# Nanobody design against a ParB/Sulfiredoxin domain protein

The starting design was a nanobody of 119 residues with no dependable placement on its target, a ParB/Sulfiredoxin domain-containing protein from Rhodospirillales. Every structure and binding outcome here came from prediction, not measurement.

Target sequence: MGIRLEERDLLDVAVEHGLKDYPFWAGAERRITDADIDRALAEERLIAPDDNRDPNTPMSAEEHAARVAWLVRHGDFRRMNLVFRNGRLCDGNHRFAACLYAGIERIRCVFMETDTVQAAAAA

Starting nanobody: QVQLVESGGGLVQAGGSLRLSCAASGSTISNGLVGWYRQAPGKQRELVATIRSVGVTNYADSVKGRFTISRDNAKNTVYLQMNSLKPEDTAVYYCRHYPKGGVLGPSYWGQGTQVTVSS

Numbering runs sequentially along each chain, without an antibody scheme. Each round changed the template, meaning the best nanobody so far.

## The CDR loops

The first round changed glycine 102 to alanine in CDR3, where no contacts could yet be assigned. Computed binding went down, and the nanobody remained unplaced.

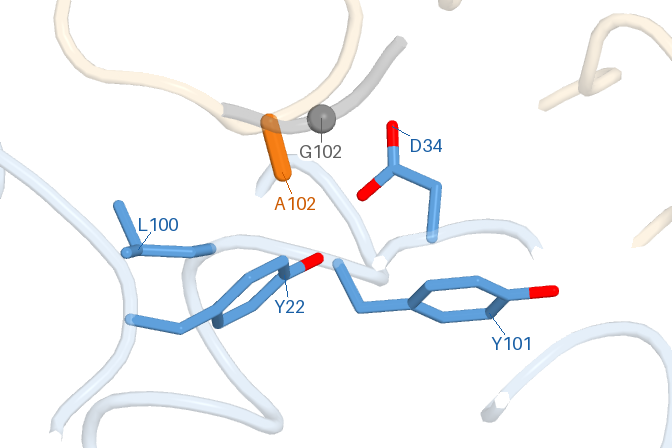
Glycine 102 to alanine, with the old residue gray, the new orange, and target Tyr22, Asp34, Leu100 and Tyr101 blue. Throughout, dashed lines are the polar contacts of just the one model drawn; some don't hold up in repeat predictions, and the text doesn't count them.

In CDR2, arginine 52 to leucine was paired with serine 53 to tyrosine, neither having a known partner. The pair lowered computed binding, with no reliable structure to explain why.

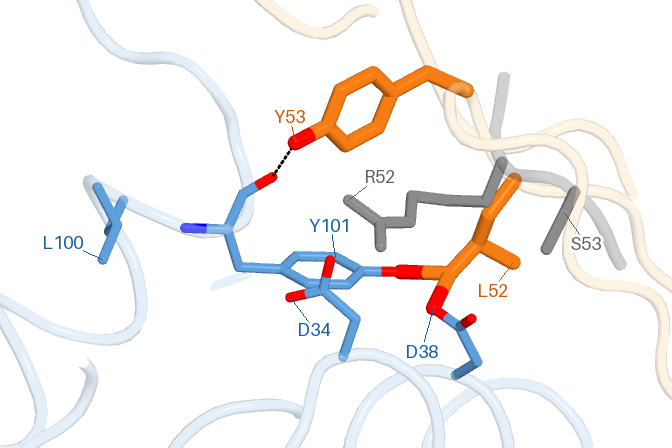
Arginine 52 to leucine and serine 53 to tyrosine, with target Asp34, Asp38 and Tyr101.

Leucine 33 to glutamate in CDR1 came with arginine 52 to alanine, again on the unplaced template. Computed binding fell. No placement emerged, and neither change could be blamed alone.

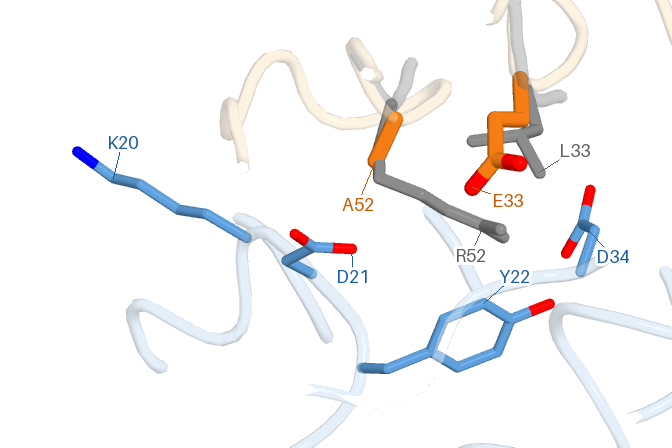
Leucine 33 to glutamate and arginine 52 to alanine, with target Lys20, Asp21 and Asp34.

## CDR3 positions 101 to 104

Glycine 101 to asparagine added a side chain at another position without assigned contacts. Computed binding went up, and this became the template. The nanobody now docked, with the Asn101 backbone hydrogen-bonded to target Asp34. Replacing a flexible glycine may have steadied the loop.

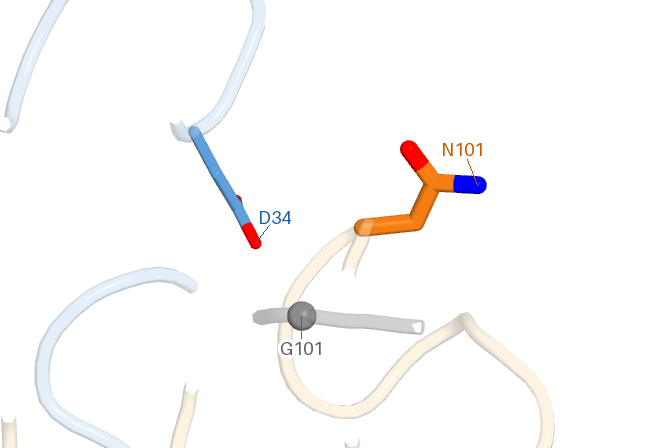
Glycine 101 to asparagine, with target Asp34.

Next came glycine 102 to arginine, where the glycine backbone also bonded to target Asp34. Computed binding dropped. Arg102 instead lay against target Leu100 and bonded to its backbone, while binder Val54, Val56 and Asn58 lost contacts. Accommodating arginine probably came at CDR2's expense.

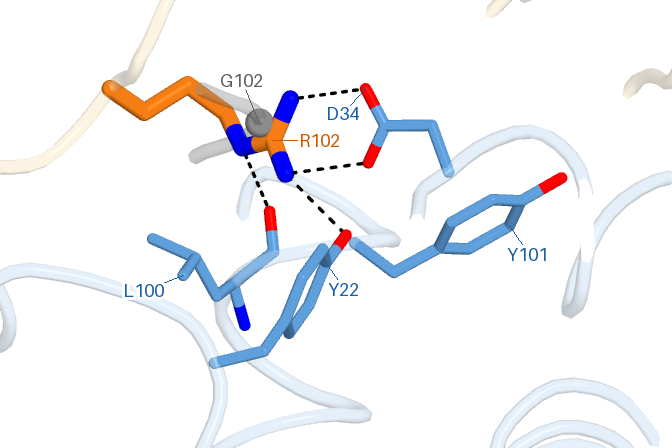
Glycine 102 to arginine, overlaid in the new pose, with target Asp34 and Leu100.

Leucine 104 to aspartate replaced a side chain resting on target Lys20, Asp21 and Leu100. Computed binding fell steeply, and the docking became uncertain. The likely cost was losing nonpolar contact while placing a negative charge near Asp21.

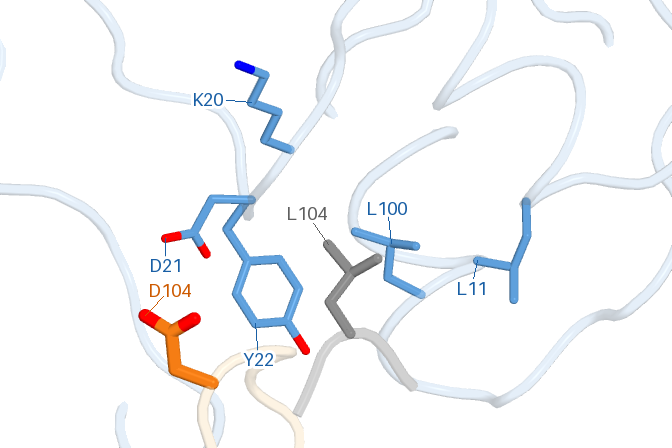
Leucine 104 to aspartate, overlaid on the template's pose, with target Lys20, Asp21 and Leu100.

## Around target residues 100 to 104

Threonine 50 to leucine altered a CDR2 residue that bonded to the backbone of target Ala102 and touched Gly103. Computed binding went far down, leaving no trustworthy placement. Leucine lacks the hydroxyl and was probably too large so near the target's backbone.

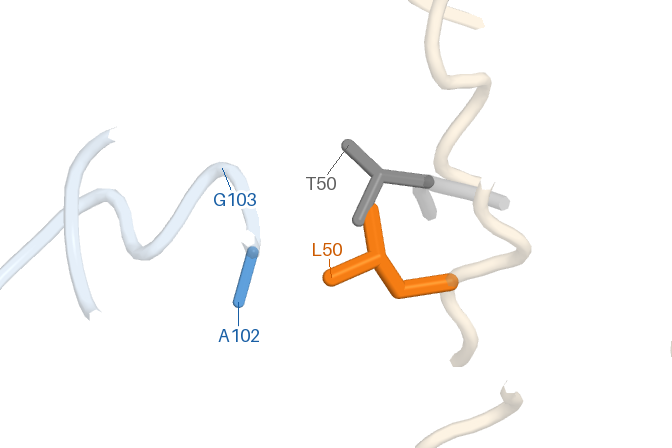
Threonine 50 to leucine, with target Ala102 and Gly103.

Glycine 102 to asparagine revisited the backbone contact with target Asp34. The drop in computed binding was large, and the complex lost definition. With alanine and arginine also disfavored, this position plausibly needed glycine's small size or backbone freedom.

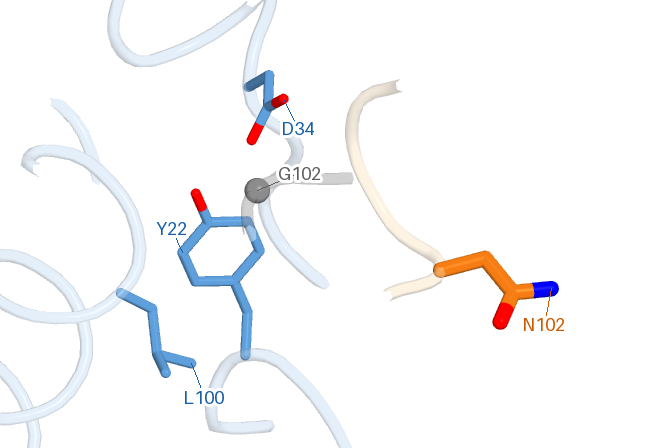
Glycine 102 to asparagine, overlaid on the template's pose, with target Tyr22, Asp34 and Leu100.

Asparagine 58 to glutamate changed a CDR2 residue lying against target Ile104. Computed binding went sharply down. No clear docking remained, perhaps because a charge suited this nonpolar neighborhood poorly.

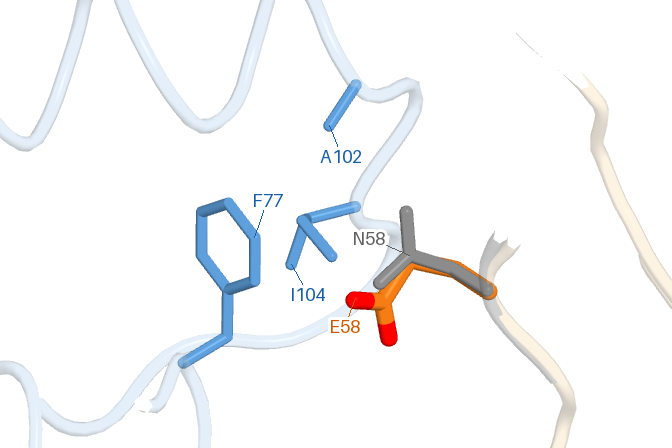
Asparagine 58 to glutamate, overlaid on the template's pose, with target Phe77, Ala102 and Ile104.

Valine 103 to tryptophan enlarged a CDR3 residue touching target Leu100 and Gly103. Computed binding fell heavily, and the nanobody no longer settled. The indole ring probably exceeded the available space.

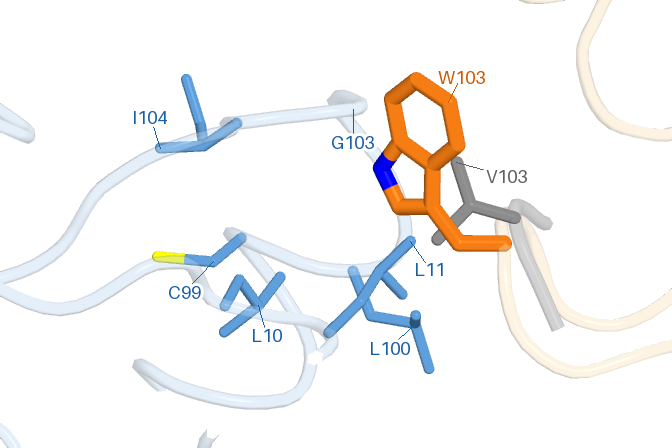
Valine 103 to tryptophan, with target Leu11, Leu100 and Gly103.

Asparagine 58 to isoleucine returned to the contact with target Ile104. Computed binding rose, and the change joined Asn101 in the template. Ile58 reached target Phe77 and Ala102 as well as Ile104, suggesting a patch that preferred hydrocarbon to an amide or acid. Elsewhere, the binder's Leu47 backbone bonded to target Glu105, and binder Leu104 met target Phe96.

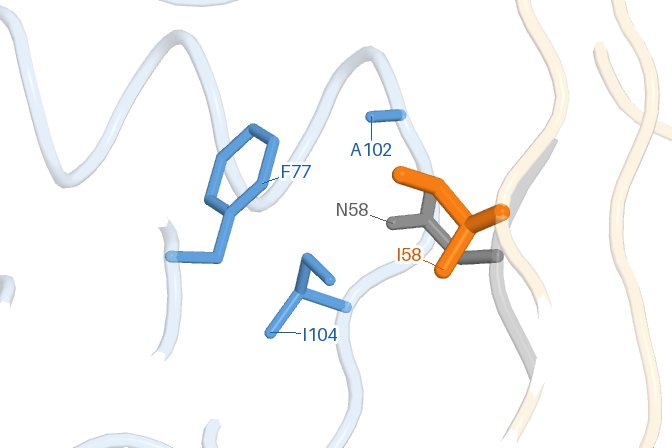
Asparagine 58 to isoleucine, with target Phe77, Ala102 and Ile104.

## The contacts with target Asp34

Arginine 96 to lysine was combined with asparagine 101 to histidine. Arg96 had no consistent partner, while Asn101 held its backbone bond to target Asp34. Computed binding declined. Lys96 formed a salt bridge with target Glu105, and His101 traded Asp34 for target Asp21 and Tyr22. Binder Leu33 and Leu47 lost contacts. The losses apparently outweighed the gains, though the two changes could not be separated.

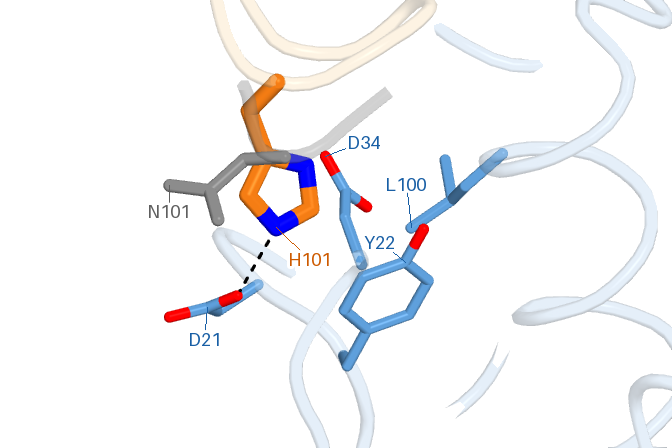
Asparagine 101 to histidine, with target Asp21, Tyr22 and Asp34.

Arginine 52 to glycine accompanied asparagine 101 to serine. Both old residues engaged target Asp34, the arginine through a salt bridge, and Arg52 also leaned on target Tyr101 and bonded to its backbone. Computed binding went down substantially. The nanobody shifted, and although Ser101 bonded to Asp34, Gly52 held nothing steadily. Losing arginine's contacts was a plausible cause, but was not tested alone.

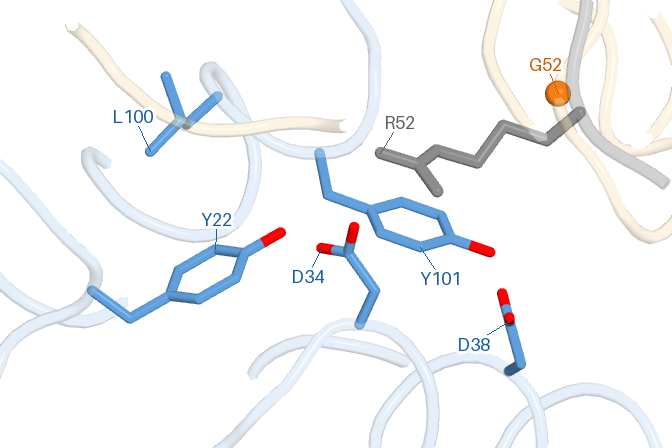
Arginine 52 to glycine, with target Asp34, Asp38 and Tyr101.

Asparagine 101 to arginine then changed that backbone partner of target Asp34 by itself. Computed binding decreased. Arg101 bonded to the backbones of target Leu100 and Ile104, but the Asp34 bond disappeared, as did binder Leu47's hold on target Glu105. Like histidine, arginine seemed to draw this position toward other partners.

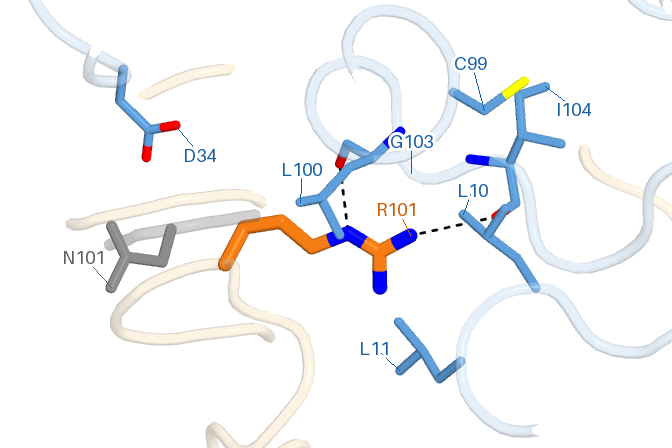
Asparagine 101 to arginine, with target Asp34, Leu100 and Ile104.

## Packing across the CDRs

Leucine 33 to phenylalanine came with leucine 104 to phenylalanine. Leu33 had touched target Ala102, and Leu104 target Lys20, Asp21, Phe96 and Leu100. Computed binding went up greatly, and both changes entered the template. In a shifted pose, Phe33 met target Gly103, and Phe104 exchanged Phe96 for target Leu11. In the binder framework, Tyr37 bonded to the backbone of target Gly103 and Gln44 to target Arg106, while Leu47 left target Glu105. Those framework bonds had also appeared with Arg101, so better filling by one or both rings seemed the likelier explanation.

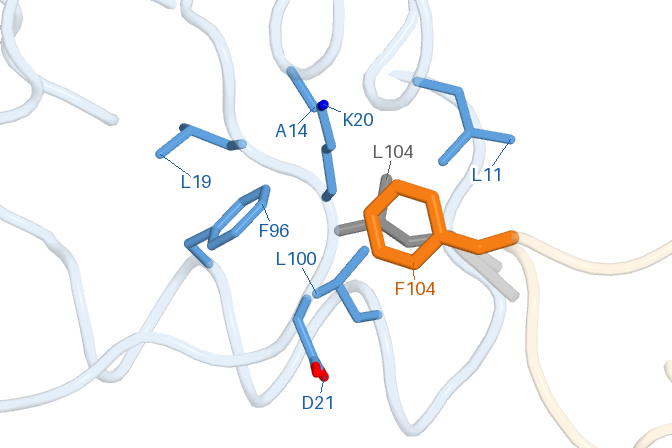
Leucine 104 to phenylalanine, with target Leu11, Lys20, Asp21 and Leu100.

Valine 56 to tyrosine was paired with arginine 96 to histidine. Val56 sat against target Leu41 and Tyr101, and Arg96 by now formed a salt bridge with target Glu105. Computed binding plunged, and no dependable pose survived. Crowding at position 56, loss of the bridge, or both could have been responsible.

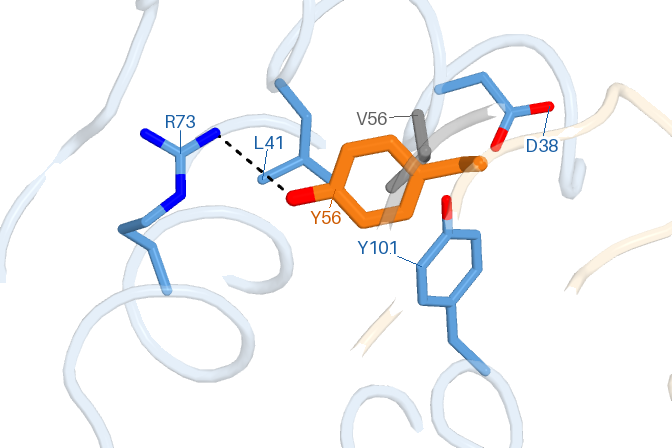
Valine 56 to tyrosine, with target Asp38, Leu41 and Tyr101.

Threonine 50 to tyrosine replaced a residue that touched target Ala102 and still bonded to its backbone. A large fall in computed binding followed, with the placement unresolved. As with leucine, bulk was the probable obstacle, and tyrosine's hydroxyl likely lay too far out to substitute.

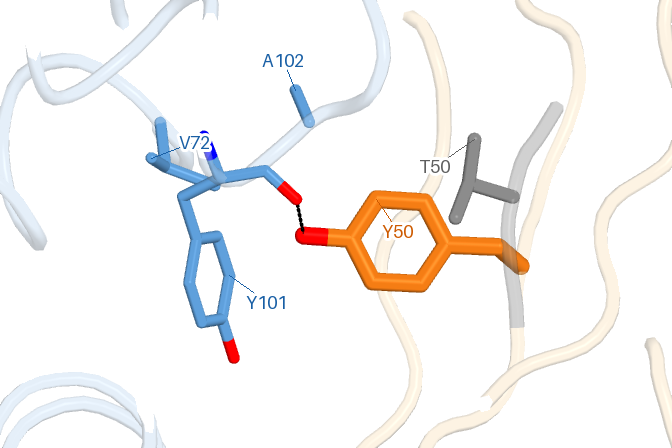
Threonine 50 to tyrosine, with target Val72, Tyr101 and Ala102.

Phenylalanine 104 to tyrosine added a hydroxyl to the ring touching target Leu11, Lys20, Asp21 and Leu100. Computed binding went far down. Tyr104 bonded to the backbone of target Leu19 but left Asp21, and binder Val56, Ile58 and Asp61 lost target Tyr101, Phe77 and Asp76, respectively. Fitting the hydroxyl may have loosened distant packing.

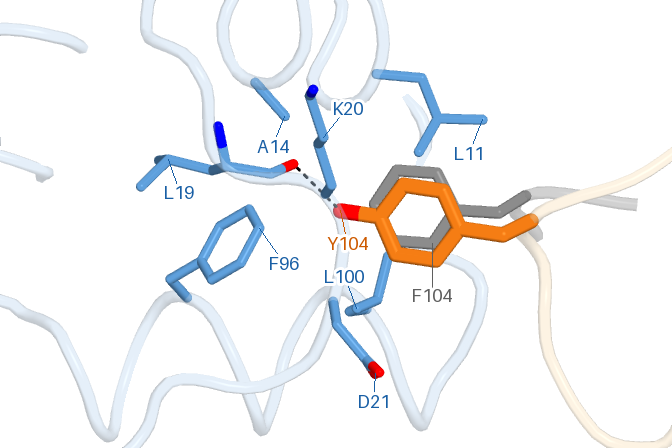
Phenylalanine 104 to tyrosine, with target Leu11, Leu19, Lys20 and Leu100.

## The whole interface

The best design carried leucine 33 to phenylalanine, asparagine 58 to isoleucine, glycine 101 to asparagine and leucine 104 to phenylalanine. Its computed binding was far above the start's, with a confidently predicted interface.

Final nanobody: QVQLVESGGGLVQAGGSLRLSCAASGSTISNGFVGWYRQAPGKQRELVATIRSVGVTIYADSVKGRFTISRDNAKNTVYLQMNSLKPEDTAVYYCRHYPKNGVFGPSYWGQGTQVTVSS

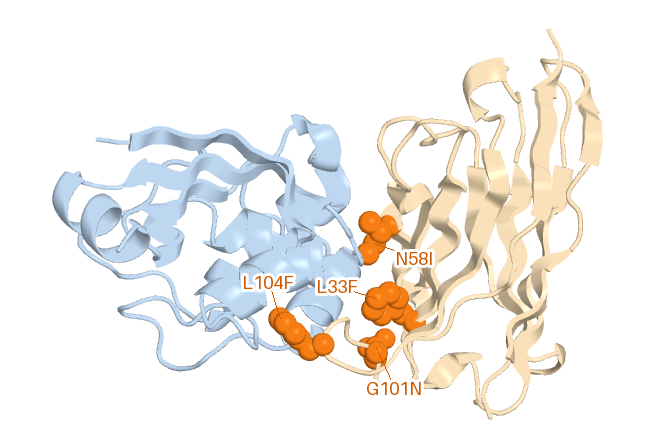
The final complex, with the target pale blue, the binder pale orange and changed side chains as orange spheres.

The predictions favored nonpolar packing around target residues 100 to 104. That meant a hydrophobic side chain at binder position 58, facing target Phe77 and Ala102, and a compact valine at 103, facing target Leu11 and Leu100. Phenylalanines at binder positions 33 and 104 were favored as a pair.

The favored polar contacts joined binder Thr50 and Tyr37 to the target backbone, Arg52 to target Asp34, Arg45 and Arg96 to target Glu105, and Gln44 to target Arg106. Binder Asn101 and Gly102 were preferred despite having no steady contacts in the final model, possibly for loop shape.

The predictions disfavored acids at binder positions 58 and 104, tyrosine at 104, bulk at 50 and 103, and every replacement tried at 102. Each pair that removed Arg52 also lowered computed binding, and a new hydrogen bond or salt bridge often failed to repay contacts lost elsewhere.